Side-chain swaps in a nanobody directed at a putative nucleotidyltransferase

The site poses a problem of mixed chemistry: a binder must cover exposed aromatic side chains on a helical face while accommodating the charged and polar groups around them. The target is a putative nucleotidyltransferase from Bacteroidota. All structures and binding outcomes here are computed, with no affinity measurements behind them.

Target sequence: MEIINIHTKTLERLCQKYSVKRMYVFGSVTTPLFTQESDLDFLIDFDDKLDFATYANNFFLLQEELSNLFHRKIDLITEKSLRNPYLIESINASKKMIYGSE

Starting nanobody: DVQLVESGGGSVQAGGSLRLSCAASGKTSGINGMGWFRQAPGKEREGVAAGYTLVGKIYYADSVKGRFTVSLDNAENTVYLQMNSLKPEDTALYYCAAAEYVRVGGGYYFRKAYWGQGTQVTVSS

Here is the predicted structure of the unmutated complex.
């Protein structure tokens, strides 16, 4: 979690820039097993009013900017894409909100 | 995992044409959206054109509309960008991007993004 906390201001700017309503991290970054070789896993929800072209553009560009910020592989997943109940349960068990509110 | 490899970049004079290719390999069965982005020196990366086969829609940036065309070859997991009437301001690194996505209800939502390493396009006046 330390790697996330030192970038809080930048992450807020990126969420505003790309119309992200909520952002979480999940997986190994929330655990002691996190290493310099670990991927970063993000779960996001965009503003509901984005048209598809803007949504697609923002998804790709946000992932690219996160990759540049953290210098590692970024897995970026939208909340609305989650279908597998076992994956959802696993993500919910580890996720930590870093931007937005319920 | 999916790997994307761009090709077809090069140098041309203004008014010329180039055709970019992006070949996807690996676990490509989940790839349902592919697009082209570009980044000029000192500028942010921007969307150029994208094709989303499951929704049957193609999108172009206003600056390239009428000049650039996206086409897909599903049998070869390859997307093309035909660039005509090229201008010096089209000079950039051109990146292919692809995403996995799912259909949930009536909507389509992305879950993973992949990027190629880029191919340089240089347009001289």
């Amino acid at each position: 979690m330390e790697i996330i906390n030192i970038h809080t201001k930048t992450l807020e700017r990126l969420c505003q820039k790309y119309s992200v309503k909520r952002m979480y991290v999940f997986g190994s970054v929330t655990t002691p097993l996190f290493t310099q070789e670990s991927d970063l896993d993000f779960l996001i929800d965009f503003d509901d009013k984005l048209d598809f072209a803007t949504y697609a553009n923002n998804f790709f560009l946000l992932q690219e900017e996160l990759s540049n910020l953290f210098h590692r592989k970024i897995d970026l997943i939208t909340e609305k894409s989650l279908r597998n109940p076992y994956l959802i349960e696993s993500i919910n068990a580890s996720k930590k909100m870093i931007y937005g509110s319920e | 995992d999916v790997q994307l490899v761009e090709s077809g970049g090069g140098s041309v004079q203004a008014g010329g044409s180039l055709r970019l290719s992006c070949a996807a390999s690996g676990k490509t069965s989940g790839i349902n959206g592919m697009g082209w982005f570009r980044q000029a020196p000192g500028k942010e990366r921007e969307g150029v054109a994208a094709g989303y086969t499951l929704v049957g829609k193609i999108y172009y940036a206003d600056s390239v509309k009428g000049r650039f065309t996206v086409s897909l070859d599903n049998a070869e997991n390859t997307v093309y960008l035909q660039m005509n009437s090229l201008k010096p301001e089209d000079t950039a690194l051109y990146y292919c991007a692809a995403a996995e996505y799912v259909r949930v209800g009536g909507g389509y939502y992305f879950r993973k993004a992949y990027w190629g390493q880029g191919t340089q396009v240089t347009v001289s006046s």

Numbering runs sequentially along each chain and follows no antibody scheme. In the starting model, the binder's CDR2 meets target F52, A53 and A56, while CDR3 stretches from target F60 to R83. Framework F37, R45 and W115 lie against target F60, L61 and E64, with salt bridges from binder E44 to target K17 and binder R45 to target E64. Each step makes swaps in the running best, initially this design.

The first step, A98N, replaces a CDR3 alanine that only grazes target F60. The variant is predicted to bind less strongly than the running best. Asparagine also just grazes the ring, so its amide may be a polar burden with no compensating partner.

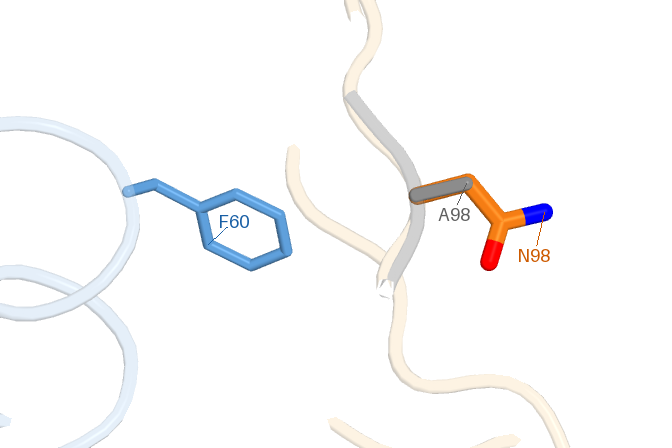
A98N beside target F60, with the old side chain gray, the new one orange and target residues blue. These views use one predicted model apiece and draw its polar contacts as dashes; a bond that most other predictions lack is treated as absent in the text.

Y109D replaces a CDR3 tyrosine resting on target K80 and S81. Predicted binding falls sharply. Aspartate keeps only S81, while binder F110 loses its backbone hydrogen bond to target Y55 and binder A113 leaves target F59. The ring probably supports the surrounding loop in a way that a short acid cannot.

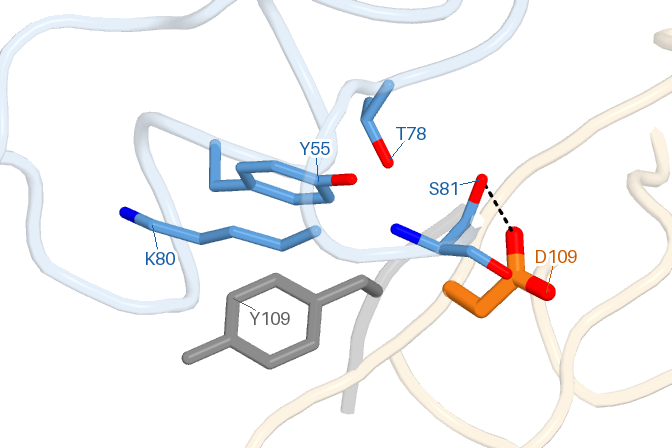
Y109D with target Y55, T78, K80 and S81.

Y52W, V102L and Y109N come together. Binder Y52, in CDR2, lies on target F52 and A56, V102 in CDR3 on S81, and Y109 on K80 and S81. Against the running best, the variant ranks lower for predicted binding. Tryptophan additionally reaches target F60, and asparagine keeps the old contacts and hydrogen-bonds to Y55, but leucine nearly loses S81. Added contacts evidently need not mean a better fit.

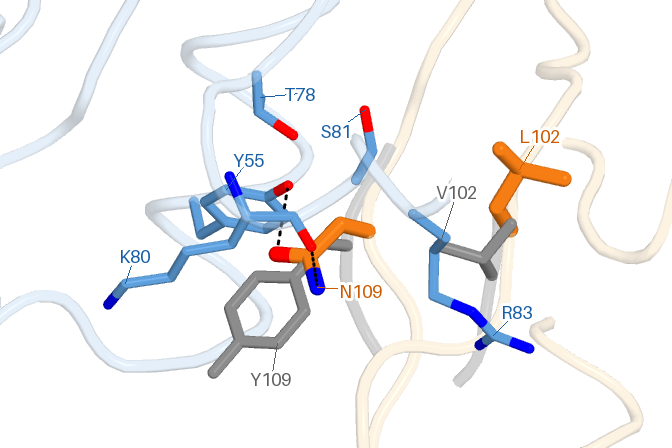
Y109N and V102L with target Y55, K80, S81 and R83.

Y52N removes the ring lying on target F52 and A56, while R111Y replaces a CDR3 arginine that skims target F59, L76, I77, S81 and L87. The pair is expected to bind less strongly. The new tyrosine settles on I77 and S81, but asparagine scarcely reaches F52, and the lost aromatic cover may outweigh that gain.

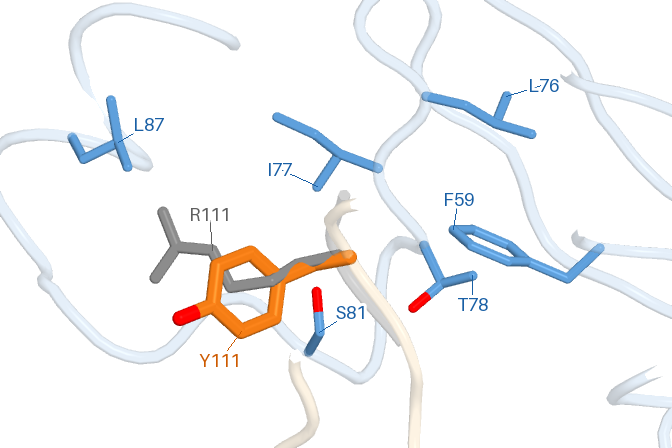
R111Y with target F59, L76, I77, S81 and L87.

F110H alters a CDR3 residue that nestles among target F52, Y55, A56 and F59 and forms backbone hydrogen bonds with Y55, T78 and S81. Computed binding is reduced. Histidine contacts Y55 and F59 and hydrogen-bonds to Y55, but loses the rest. Its polar ring probably suits this hydrophobic pocket poorly.

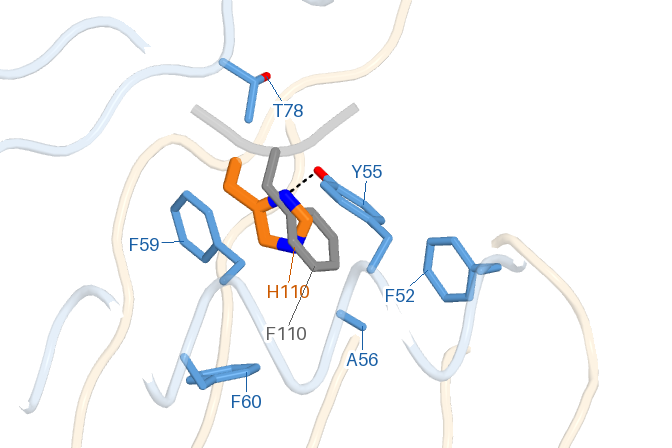
F110H with target F52, Y55, A56, F59 and T78.

A99K and A113F enlarge two CDR3 alanines, the first against target F60 and the second against F59, F60 and Q63. The variant ranks far lower for predicted binding. No reliable bound arrangement emerges; crowding around F60 by either swap is a plausible cause.

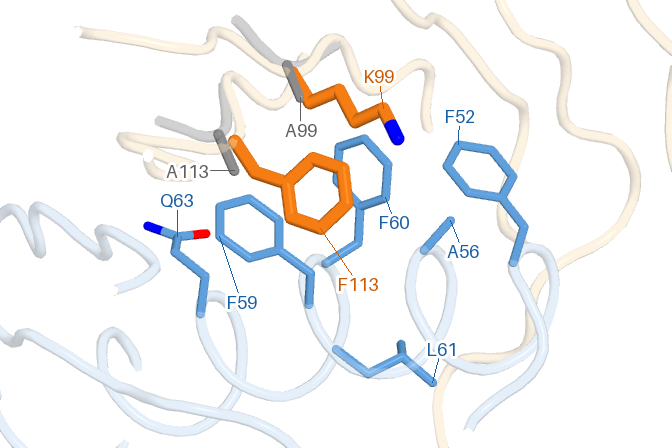
A113F and A99K laid onto the earlier pose, near target F59, F60 and Q63.

V104S replaces a CDR3 valine resting on target R83, and R111V shortens the lightly engaged arginine. The variant is modelled as binding less strongly. Serine keeps R83 and hydrogen-bonds to the K80 backbone, valine remains peripheral, and binder Y52 loses target A56. These contacts do not clearly explain the decline.

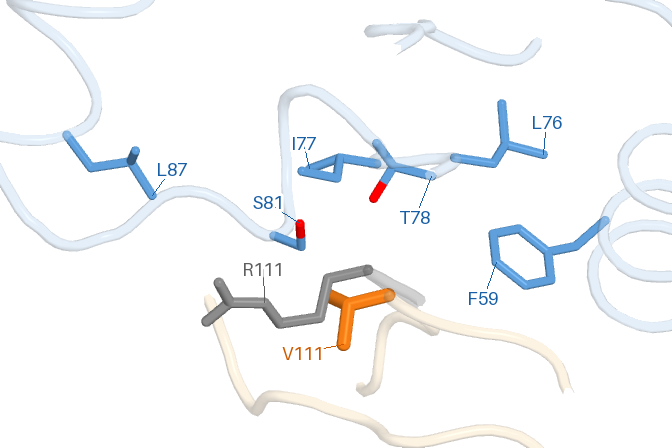
R111V with target F59, L76, I77 and S81.

V102P and V104Y replace the valines on target S81 and R83, respectively. Predicted binding is greatly reduced. Proline retains S81, tyrosine hardly meets R83, and binder Y52 again loses target A56. Proline's constrained backbone or the bulky ring may distort the loop.

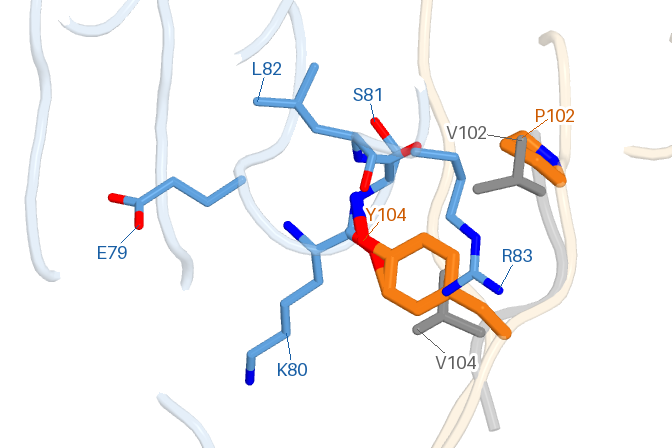
V104Y and V102P with target K80, S81, L82 and R83.

F110I exchanges the ring among target F52, Y55, A56 and F59 for a branched aliphatic group. The variant ranks higher for predicted binding and becomes the running best. Isoleucine gives up F52 and the bonds to T78 and S81, but reaches F60, and binder F37 gains target N57. Although binder V102 leaves target S81 and binder W115 loses its bond to target Q63, the pocket appears to accept a nonpolar group without a ring.

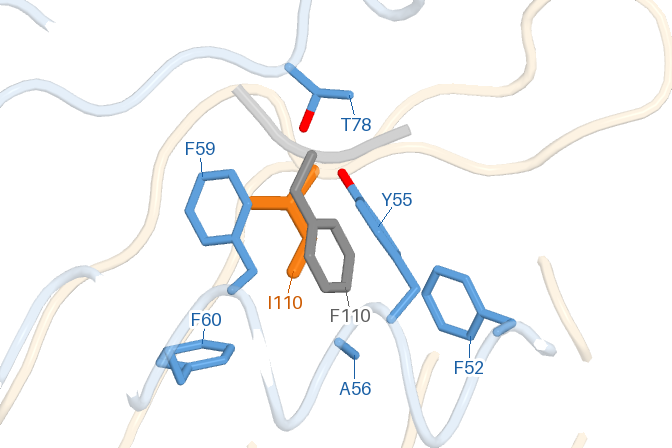
F110I with target F52, Y55, A56, F59 and F60.

A99L, Y109D and Y114Q follow in CDR3. Binder A99 sits on target F60, Y109 now on Y55, K80 and S81, and Y114 brushes F60. The variant is predicted to bind far less strongly. Its placement is too uncertain to read contacts from. Y109D was already costly alone, so the other swaps cannot be judged.

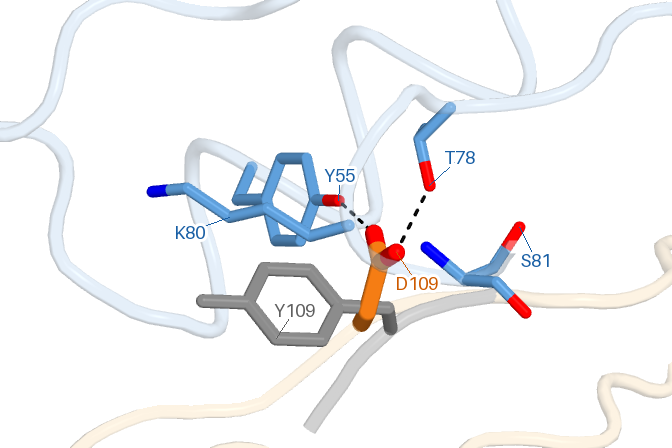
Y109D with target Y55, T78, K80 and S81.

I58T changes a CDR2 residue with no persistent target contact, and V104R replaces the valine on target R83. Computed binding improves, and both swaps are carried forward. Threonine stays out of contact, whereas arginine lies along S81 and R83 and hydrogen-bonds to the L82 backbone. Binder V102 regains target S81, and binder Y109 and I110 engage T78 while releasing Y55 and F60, respectively. Arginine's reach may outweigh the like charge of R83, though neither swap is isolated.

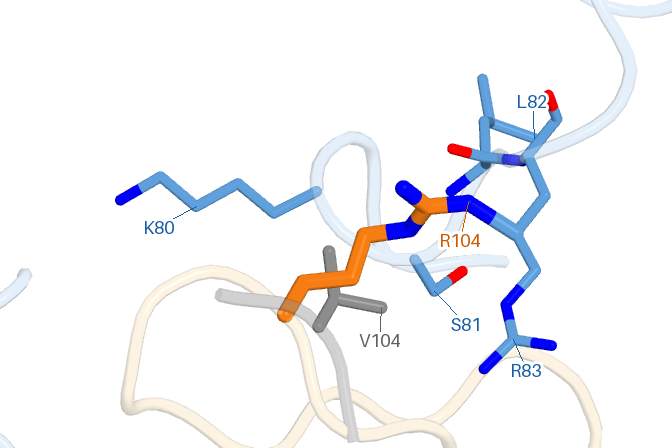
V104R with target K80, S81, L82 and R83.

A99Y, Y108L and R111W change CDR3 residues that respectively sit on target F60, sit on F52, and skim L76, I77 and S81. The variant ranks far below the running best for predicted binding. No dependable complex is obtained, consistent with too much bulk at 99 or 111.

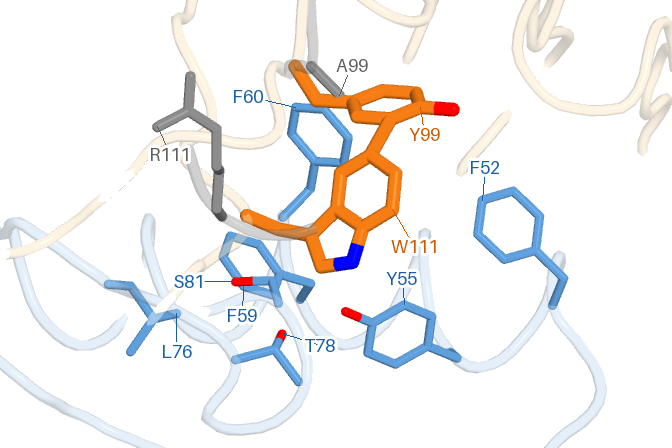
R111W and A99Y laid onto the earlier pose, near target F59, F60, L76 and S81.

R103I replaces a CDR3 arginine now only brushing target R83, and Y108S removes a ring from target F52. The variant is expected to bind less strongly. Isoleucine makes no lasting contact. Serine still meets F52, but binder V55 leaves it, and binder Y109 and I110 lose their links to target T78. The tyrosine may help hold both loops in place.

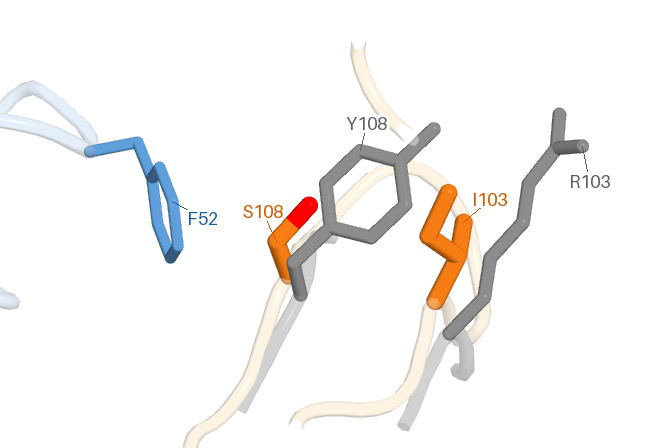
Y108S and R103I with target F52.

I110Y replaces the isoleucine among target Y55, A56 and F59, and R111Y the arginine skimming L76, I77 and S81. Modelled binding drops steeply. The binder has no trustworthy placement; a buried hydroxyl at 110 or adjacent bulky rings could be responsible.

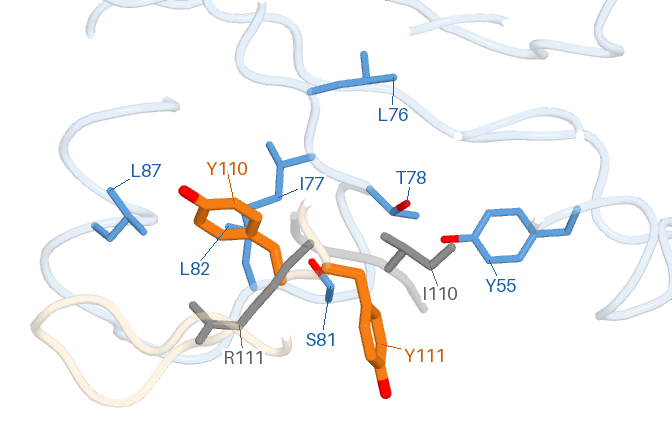
I110Y and R111Y laid onto the earlier pose, near target Y55, L76, I77 and S81.

R103E, I110F and R111A replace the arginine brushing target R83, the pocket isoleucine, and the arginine skimming L76, I77 and S81. The variant ranks higher for predicted binding, and all three swaps are kept. Phenylalanine touches target F52, Y55, A56, F59 and F60, with backbone bonds to Y55, T78 and S81. Glutamate has no steady partner, and alanine stays peripheral. Less positive charge near target K80 and R83 may help, as may the fuller pocket, but the contributions cannot be separated.

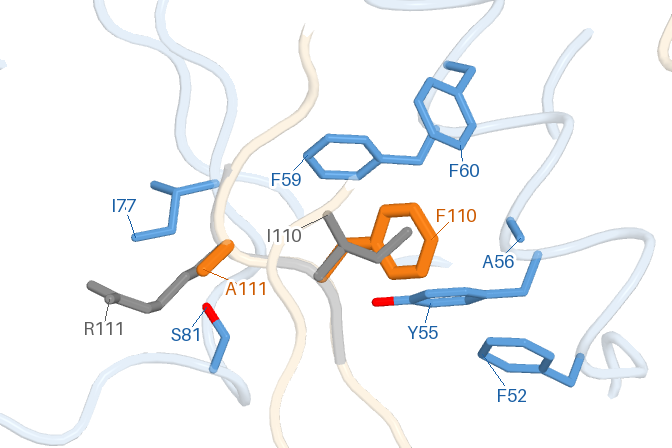
I110F and R111A with target F52, Y55, F59, F60, I77 and S81.

Y109V shortens the tyrosine on target K80 and S81. The variant is predicted to bind less strongly. Valine keeps both contacts, but binder F110 loses backbone bonds to target T78 and S81, and binder R104 its bond to L82. Again the ring seems to brace its neighbours.

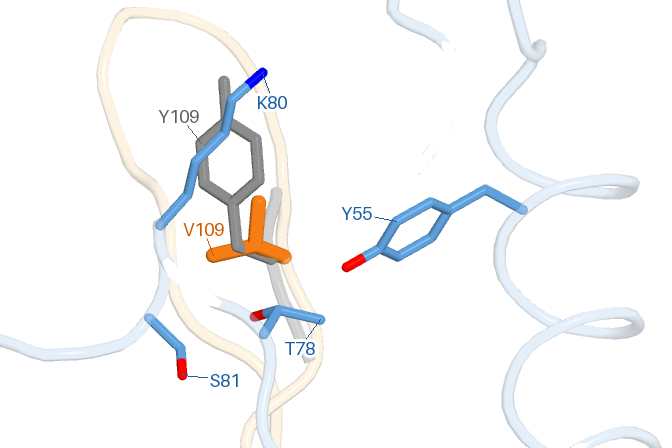
Y109V with target Y55, T78, K80 and S81.

The overall best design carries I58T, R103E, V104R and R111A, with F110 restored. It has a confidently modelled interface and ranks far above the start for predicted binding.

Final nanobody: DVQLVESGGGSVQAGGSLRLSCAASGKTSGINGMGWFRQAPGKEREGVAAGYTLVGKTYYADSVKGRFTVSLDNAENTVYLQMNSLKPEDTALYYCAAAEYVERGGGYYFAKAYWGQGTQVTVSS

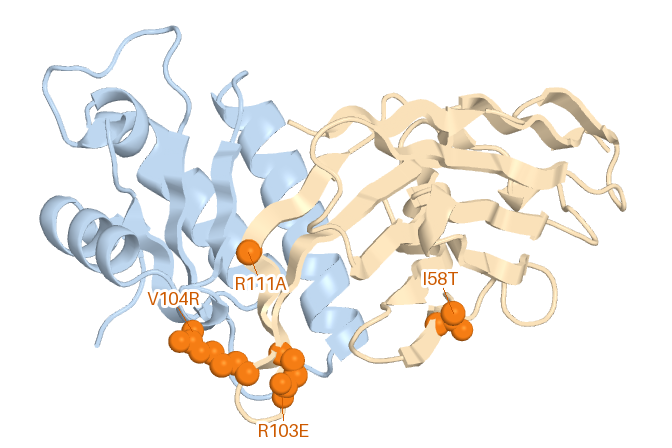
The final complex, with the target pale blue, the binder pale orange and side chains differing from the start as orange spheres.

For this target, the predictions favor a nonpolar side chain at binder 110, phenylalanine or isoleucine, among target Y55, A56 and F59, with tyrosine at 109 beside it. The best design also retains tyrosines at 52 and 108 over target F52, alanines at 99 and 113 against F60, and the framework's packing and salt bridges. From grouped swaps only, the predictions also favor an arginine at 104 that reaches the target backbone at K80 and L82, glutamate at 103 and alanine at 111. They disfavor asparagine at 98, histidine at 110, smaller residues at 109 (especially aspartate), and combinations that add bulk at 99 or 113 or place large rings at 111.